# Side-chain substitutions in a minibinder against a single-strand binding family protein

The target is a single-strand binding family protein from the Mycoplasma mycoides group.

Target sequence: MNVVNIIGWIENDCQVIDISPDKRKKLLCFTIVFPKDNNNFSDEDLAISDQFNHIKIKFWTENSNEEMLLVDQTIVAVNGWIQTSLQSINPMEYAIEIYANKISYLS

Starting binder sequence: NLLKKERRETMKREIALIAEIRDYISKNVNKLFSNDGPAKKRVSKRVVGILSEIPALIRLWRLLERLIAEAEQ

Backbone model:
């Protein structure tokens, strides 16, 4: 099972980072912001620490207007999946990527 | 002093809203991805309300940090 559900707001406007060879699809990239889960901190510790996750979401879309919906401060629900990519060999390192399967626009 | 009290109260409200939205989302995630309808609209409006308030509290907290730092110079 490889499923991610993230509900949060979009930080900055999305970017088009790729186009499919047949030009039917665009790869959109945006950042979603959502609260951290902090079970073990006192109120004073939470005042000092960063309270939010910021993560890039990649989304292949055939909808030509999709990038105009994925704008700063829009609140969305994202259902997606994790994919890794090889970032380096020496030492061996993988980057984590999150691809959206479905976006529900809540605002 | 008064600025430090306001900073603490702003942080307490932020912590409370984060806990509330985390619990609310966990109980209602399926409705957020459902077809448009009254249940989705109700849940979405609540999520939007809470998530929209949190950035405003962070901006206020950061302003209070600057004001306290300036007062202590």
């Amino acid at each position: 099972m490889n499923v991610v559900n993230i509900i949060g707001w979009i930080e900055n406007d999305c970017q088009v980072i790729d186009i499919s060879p047949d030009k039917r699809k665009k790869l959109l990239c945006f950042t979603i912001v959502f609260p951290k889960d902090n079970n073990n901190f006192s109120d004073e510790d939470l005042a000092i620490s960063d309270q939010f996750n910021h993560i890039k979401i990649k989304f292949w879309t055939e909808n030509s207007n999709e990038e105009m919906l994925l704008v700063d401060q829009t609140i969305v629900a994202v259902n997606g999946w994790i994919q890794t990519s090889l970032q380096s060999i020496n030492p061996m390192e993988y980057a984590i990527e999150i691809y959206a399967n479905k976006i529900s626009y809540l605002s | 002093n008064l600025l430090k009290k306001e900073r603490r109260e702003t942080m307490k409200r932020e912590i409370a809203l984060i806990a509330e939205i985390r619990d609310y989302i966990s109980k209602n995630v399926n409705k957020l991805f459902s077809n448009d309808g009254p249940a989705k609209k109700r849940v979405s409006k609540r999520v939007v309300g809470i998530l929209s308030e949190i950035p405003a509290l962070i901006r206020l907290w950061r302003l209070l940090e600057r004001l306290i730092a300036e007062a202590e110079q």

All structures and binding changes described here are computed predictions, not laboratory observations.

## 1. R22N

Arg22, in the binder's first helix, lies against the target's Asp37 and forms a salt bridge with it. If R22N is introduced, the predicted verdict for binding is improvement.

Asn22 gives up the salt bridge and hydrogen bonds to the backbone of target Lys36. A shorter, neutral side chain may fit beside this target loop more easily than a long, charged one. The substitution is kept, and this variant becomes the working design.

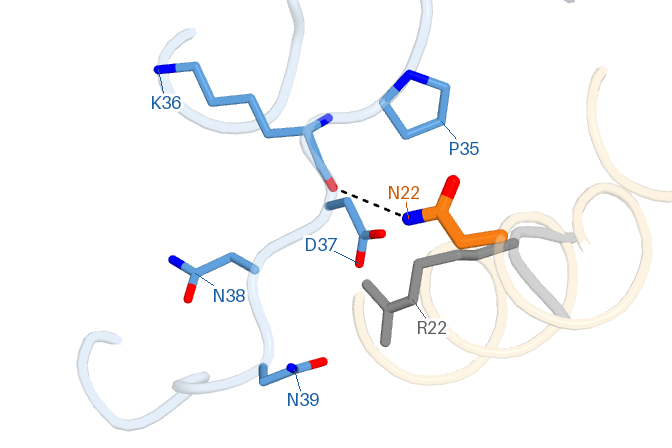
R22N is shown with the old side chain in gray, the new one in orange, and target residues including Lys36 and Asp37 in blue. Each close-up shows one of several predicted models, with close polar atoms joined by dashes; the description keeps to bonds found in a majority of the models.

## 2. F33H

The binder's Phe33, also in the first helix, rests on target strand residues Ala77, Val78, Asn79, Lys102 and Ser104. The sequence containing F33H is predicted to bind far more loosely than the working design.

The variant cannot be placed reliably on the target, so its contacts are unknown. Histidine is aromatic but smaller and more polar, which suggests that this site needs a large nonpolar surface. Phe33 stays.

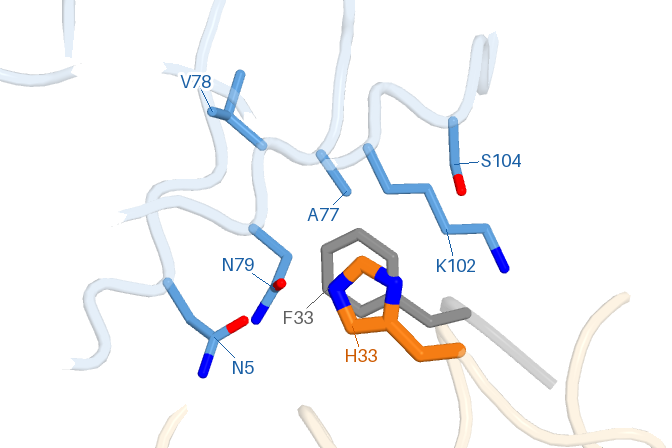
F33H is shown with target Ala77, Val78, Asn79, Lys102 and Ser104.

## 3. L32M

The neighboring binder residue, Leu32, contacts target Ile7, Ala77 and Leu106 and makes a backbone hydrogen bond to Ser104. Following L32M, the binder is expected to bind more weakly.

Met32 preserves all these interactions. Elsewhere, binder Val47 gains target Leu106, while binder Ile18 loses target Gln51. The contacts do not readily explain the decline, though a flexible methionine may cost more to hold in place. Leu32 is retained.

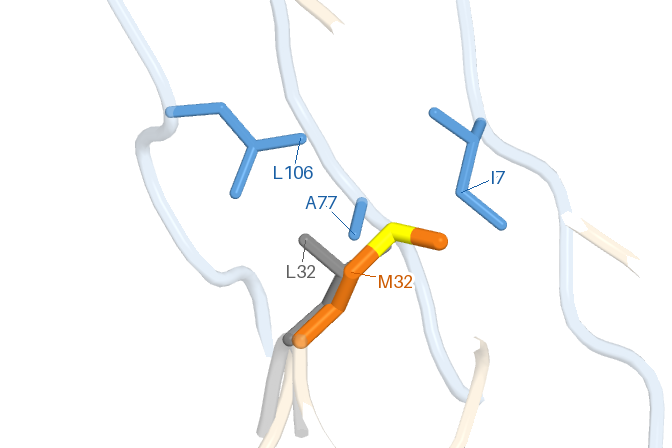
L32M is shown with target Ile7, Ala77 and Leu106.

## 4. P55M

Pro55, in the binder's second helix, sits against target Trp9. Relative to the working design, P55M greatly strengthens the predicted association.

Met55 keeps Trp9 and extends to target Gln73 and Ile75. Contacts also appear between binder Glu14, Asn22 and Leu51 and target Phe52, Asp37 and Gly8, respectively. The longer side chain probably covers strand surface that proline cannot reach. Removing proline, which lacks the amide hydrogen used in helical bonding, may also steady the helix. P55M joins the working design.

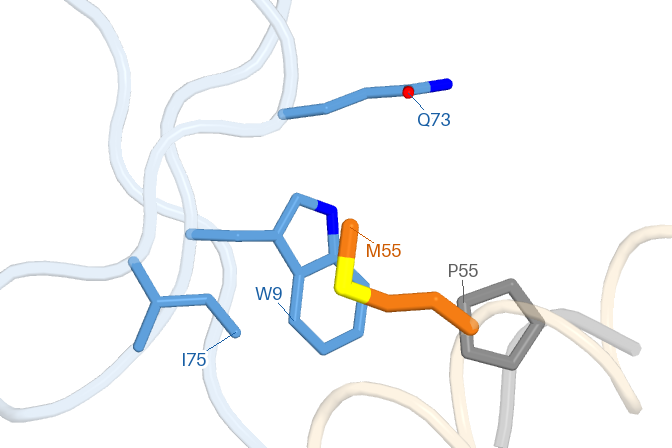
P55M is shown with target Trp9, Gln73 and Ile75.

## 5. W61Y

Farther along the binder's second helix, Trp61 only grazes target loop residues Leu46 and Ala47. If W61Y is introduced, the computed verdict is essentially no change.

Tyr61 settles against target Ile48, but binder Asn22, Leu32 and Phe33 lose their respective contacts with target Asp37, Ala77 and Lys102. The gain and losses may cancel, or this position may simply contribute little. The working design keeps Trp61.

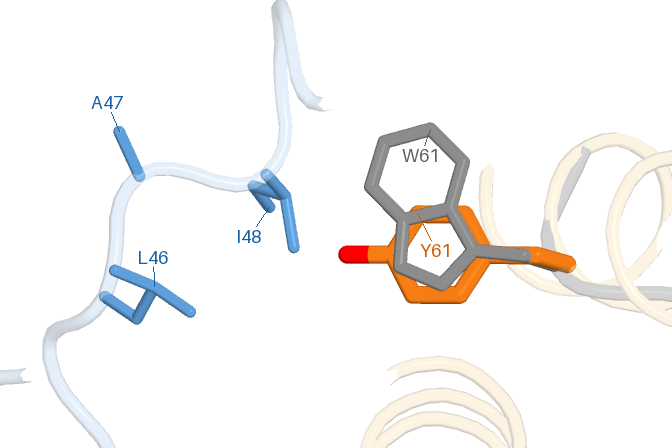
W61Y is shown with target Leu46, Ala47 and Ile48.

## 6. M55G

This substitution removes the binder side chain that spans target Trp9, Gln73 and Ile75. The sequence containing M55G is modelled as binding more loosely.

Gly55 makes no lasting contact with the target. Binder Leu51 picks up target Trp9, while binder Leu32 and Phe33 lose target Ala77 and Lys102, respectively. Glycine and proline both have little reach and both tend to disfavor helices, so either property could explain methionine's advantage. Met55 stays.

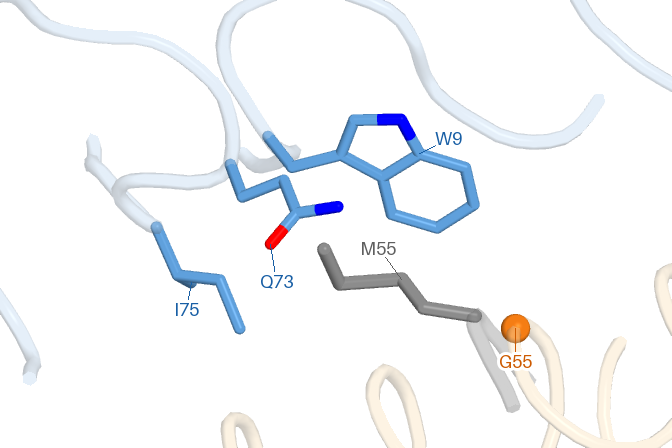
M55G is shown with target Trp9, Gln73 and Ile75.

## 7. I15K

In the working design, Ile15 of the first helix leans on target Phe41. Following I15K, the binder is predicted to bind about as strongly as before.

Lys15 lies against target Gln51 instead. That a charged residue can replace a hydrophobic one suggests a partly exposed position, where lysine's tip can remain in water. The substitution is not carried forward.

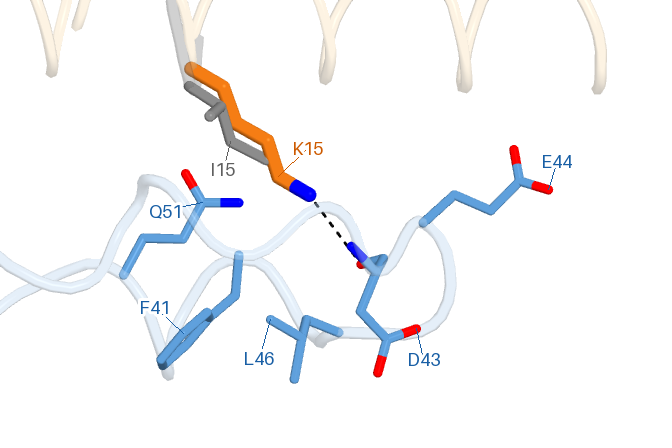
I15K is shown with target residues including Phe41 and Gln51.

## 8. F33W

Binder Phe33 covers target Ala77, Val78, Asn79, Lys102 and Ser104, with a backbone hydrogen bond to Lys102. Relative to the working design, F33W leaves the predicted association about the same.

Trp33 covers the same target residues, adds Ile103 and hydrogen bonds to Asn5. However, binder Leu32 loses target Ala77, and binder Lys40 loses its hydrogen bond to target Ser104. Set beside histidine, this suggests that a large, mostly nonpolar ring matters more than its exact shape. Phe33 remains.

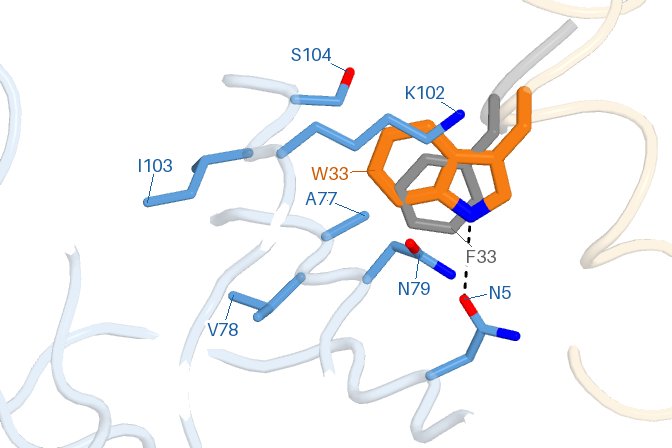
F33W is shown with target residues including Asn5, Ala77, Asn79, Lys102 and Ile103.

## 9. N22I

Binder Asn22 hydrogen bonds to the backbone of target Lys36 and touches Asp37. If N22I is introduced, the prediction is no appreciable change in binding.

Ile22 still touches Asp37, but its side chain cannot form the hydrogen bond. This refines the reading of the first trial: the benefit there probably owes more to removing arginine than to that new bond. The working design retains Asn22.

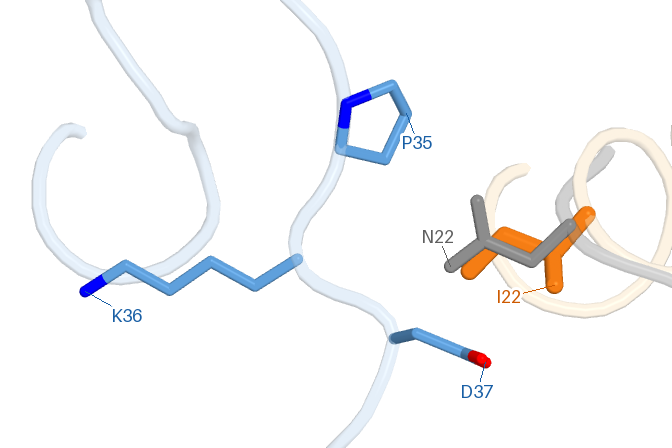
N22I is shown with target Pro35, Lys36 and Asp37.

## 10. M11S

Met11, early in the binder's first helix, makes only glancing contact with target Leu46. The sequence containing M11S is expected to bind with much the same tightness.

Ser11 meets target Glu44 and hydrogen bonds to its backbone, and binder Arg8 also reaches Glu44. This target loop seems to accept either a small polar partner or a longer nonpolar one. Met11 is kept.

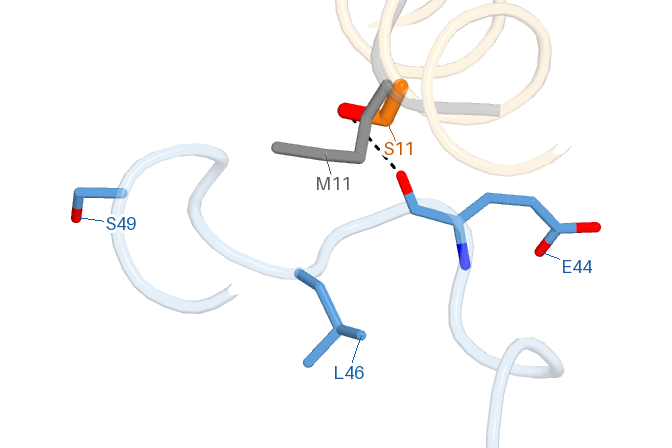
M11S is shown with target Glu44, Leu46 and Ser49.

## 11. I58Y

Ile58, in the binder's second helix, contacts the aromatic target residues Trp9 and Phe52. Following I58Y, the binder is predicted to bind more weakly.

Tyr58 keeps Phe52 but exchanges Trp9 for target Ile48, and binder Trp61 gains target Ala47. The long ring with its polar hydroxyl may fit less well beside Trp9 and Phe52 than compact isoleucine does. Ile58 stays.

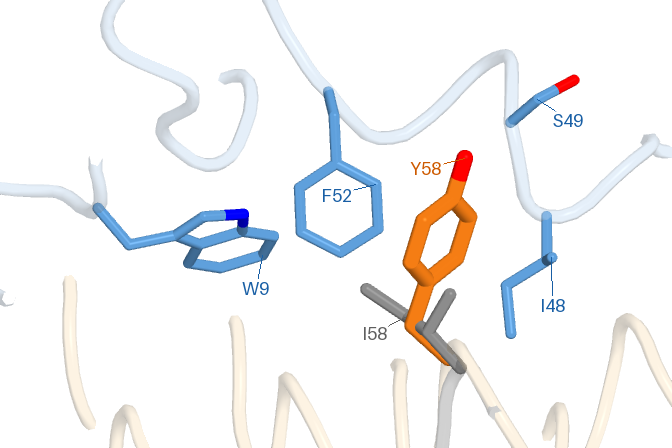
I58Y is shown with target Trp9, Ile48, Ser49 and Phe52.

## 12. L32V

Here the binder's Leu32, which rests on target Ile7, Ala77 and Leu106, is shortened by a carbon. Relative to the working design, L32V does not appreciably alter the computed association.

Val32 holds Ile7 and Leu106 but no longer reaches Ala77. Binder Lys40 also loses its hydrogen bond to target Ser104, and binder Ser44 parts from target Leu106. Since methionine keeps Ala77 yet fares worse, a compact, branched shape may matter more than reach. Leu32 remains.

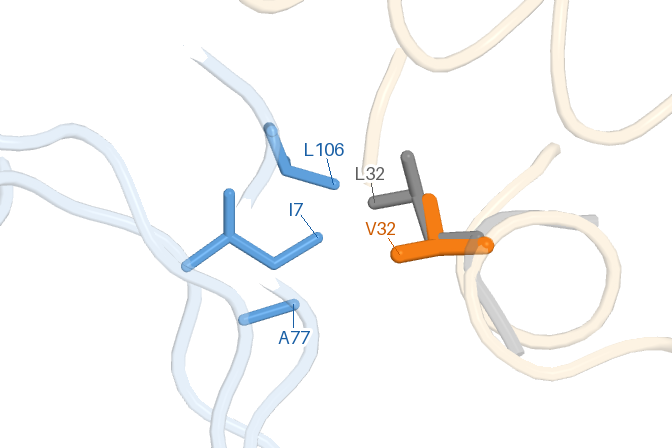
L32V is shown with target Ile7, Ala77 and Leu106.

## 13. E14I

Glu14, in the binder's first helix, places a charged side chain against target Phe52. If E14I is introduced, the modelled verdict for binding is improvement.

Ile14 contacts the same Phe52, and binder Met11 and Trp61 both gain target Ala47. Meanwhile, binder Ile18, Asn22 and Ser44 lose target Gln51, Asp37 and Leu106, respectively. The likely benefit is a better chemical match, since a hydrocarbon can cover a phenyl ring without the cost of drawing a carboxylate away from water. E14I enters the working design.

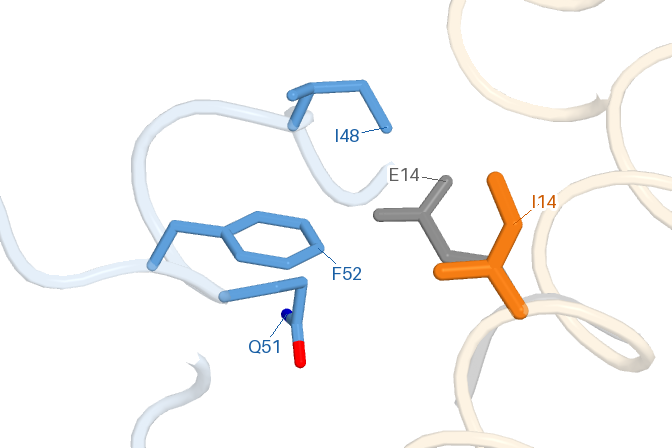
E14I is shown with target Ile48, Gln51 and Phe52.

## 14. L51M

Leu51, in the binder's second helix, lies over target strand residues Gly8 and Ile75. The sequence containing L51M is predicted to bind about as tightly as the working design.

Met51 keeps Ile75 and trades Gly8 for target Ile7 and Trp9, while binder Ser44 regains target Leu106. This hydrophobic surface apparently accommodates either side chain, and wider contact brings no clear reward. Leu51 is retained.

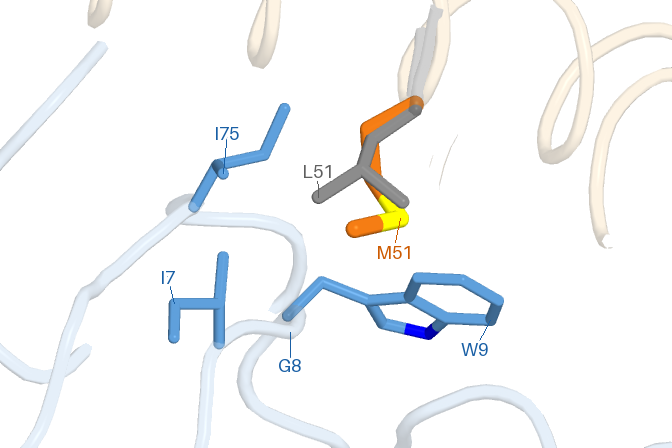
L51M is shown with target Ile7, Gly8, Trp9 and Ile75.

## 15. I15K

With Ile14 now beside it, binder Ile15 only brushes target Leu46 and Gln51. Following I15K in this setting, the binder is expected to bind about as strongly as before.

Lys15 has faint contact with target Asn40, Ser42, Asp43 and Gln51, and binder Met11 loses target Ala47. No salt bridge forms despite the nearby aspartate, which again points to a loosely engaged edge position. Ile15 stays.

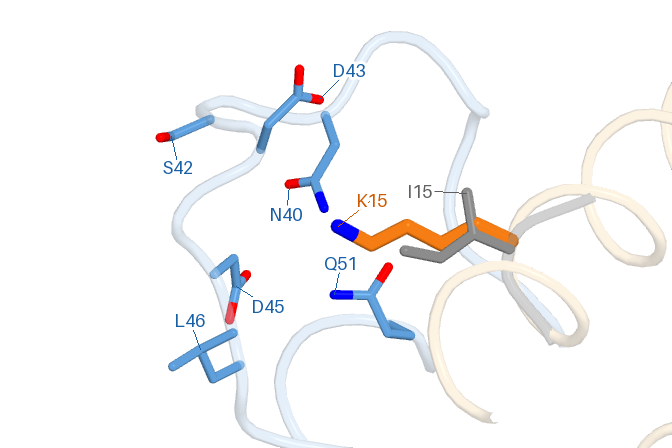
I15K is shown with target residues including Asn40, Ser42, Asp43, Leu46 and Gln51.

## 16. F33T

This substitution puts a small polar residue where binder Phe33 covers target Ala77, Val78, Asn79, Lys102 and Ser104. Relative to the working design, F33T greatly weakens the predicted association.

Thr33 merely skims target Asn5. Binder Met11, Ile25 and Val29 also lose target Ala47, Ile7 and Asn5, respectively, and new contacts elsewhere, such as binder Val47 with target Ile7, do not compensate. Together with the histidine and tryptophan results, this suggests that a large hydrophobic ring anchors the first helix. Phe33 is kept.

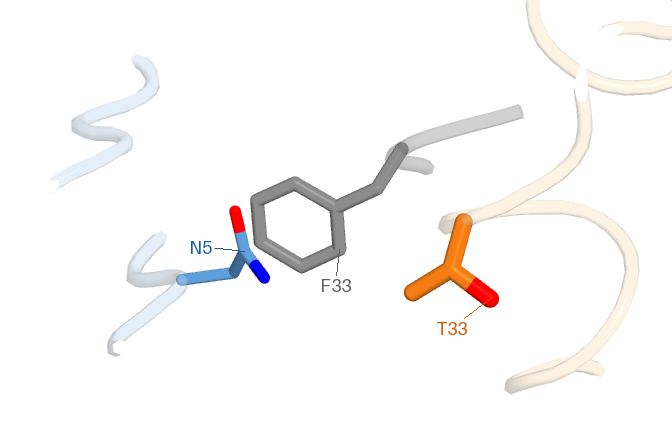
F33T is shown with target Asn5, with the old binder laid onto the new pose.

## 17. W61V

Binder Trp61 now rests against target Ala47 and Ile48. If W61V is introduced, the predicted verdict is little or no change.

Val61 scarcely reaches Ile48. Binder Met11 and Ile14 lose target Ala47 and Phe52, respectively, while binder Arg7 hydrogen bonds to the backbone of target Leu46 and binder Ser44 meets target Leu106. With both tyrosine and valine tolerated, the large ring appears dispensable, but the working design stays as it is.

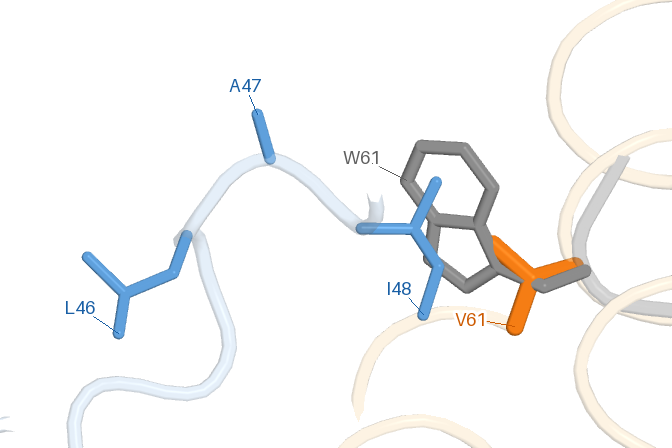
W61V is shown with target Leu46, Ala47 and Ile48.

## 18. S44F

Ser44, in the binder's second helix, is only just in contact with target Leu106. The sequence containing S44F is computed to bind more loosely.

Phe44 presses on target Ile7 and Leu106. Among other shifts, binder Val47 gains target Ile7 while binder Ile25 loses it, and binder Met11 leaves target Leu46 and Ala47. The added ring may crowd a patch that is already occupied and disturb the seating of the first helix. Ser44 is retained.

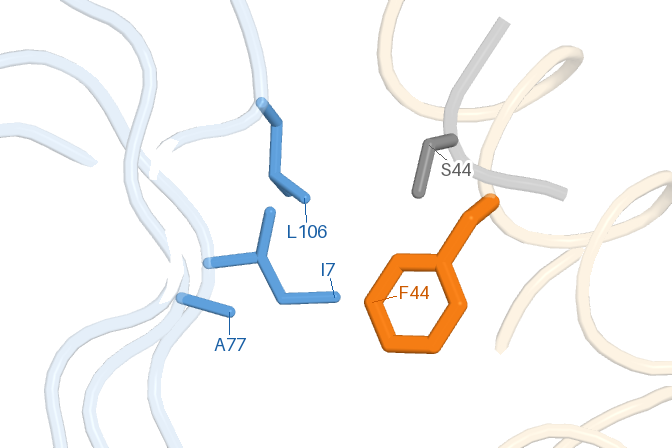
S44F is shown with target Ile7, Ala77 and Leu106.

## The resulting design and the target's preferences

The best design overall carries R22N, P55M and E14I. It is predicted to bind far more strongly than the starting design, and its interface is modelled with confidence.

Final binder sequence: NLLKKERRETMKRIIALIAEINDYISKNVNKLFSNDGPAKKRVSKRVVGILSEIMALIRLWRLLERLIAEAEQ

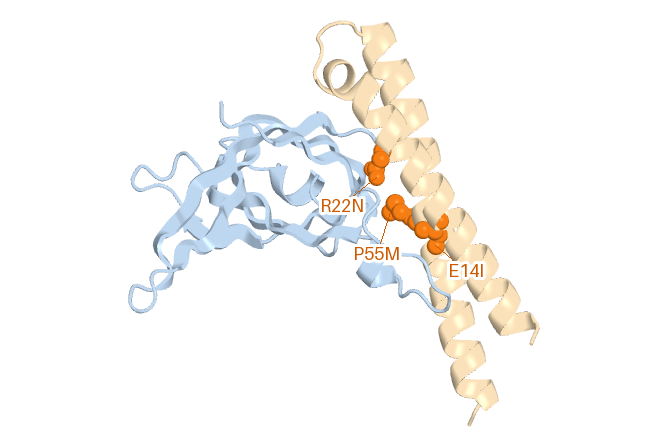
The whole final complex is shown with the target in pale blue, the binder in pale orange, and the side chains changed by E14I, R22N and P55M as orange spheres.

The predictions favor a binder that covers the target's strands with well-fitted hydrophobic side chains. Binder position 33 is the most sensitive of those tested and needs a large ring, phenylalanine or tryptophan, over target Ala77 to Asn79. Position 32 suits branched leucine or valine against target Ile7 and Leu106. Around target Trp9, Ile75 and Phe52, the favored binder residues are methionine at 55, leucine or methionine at 51, and isoleucine at 14 and 58. Binder Ile18, Ile25, Val29, Val48 and Ile54 also line the interface, though no trial varies them.

Near the target's loops, the predictions are more permissive. Binder position 22 does well with neutral asparagine or isoleucine, and positions 11, 15 and 61 tolerate the alternatives tried. The predictions argue against histidine or threonine at 33, proline or glycine at 55, methionine at 32, arginine at 22, glutamate at 14, and bulky aromatic rings at 44 or 58.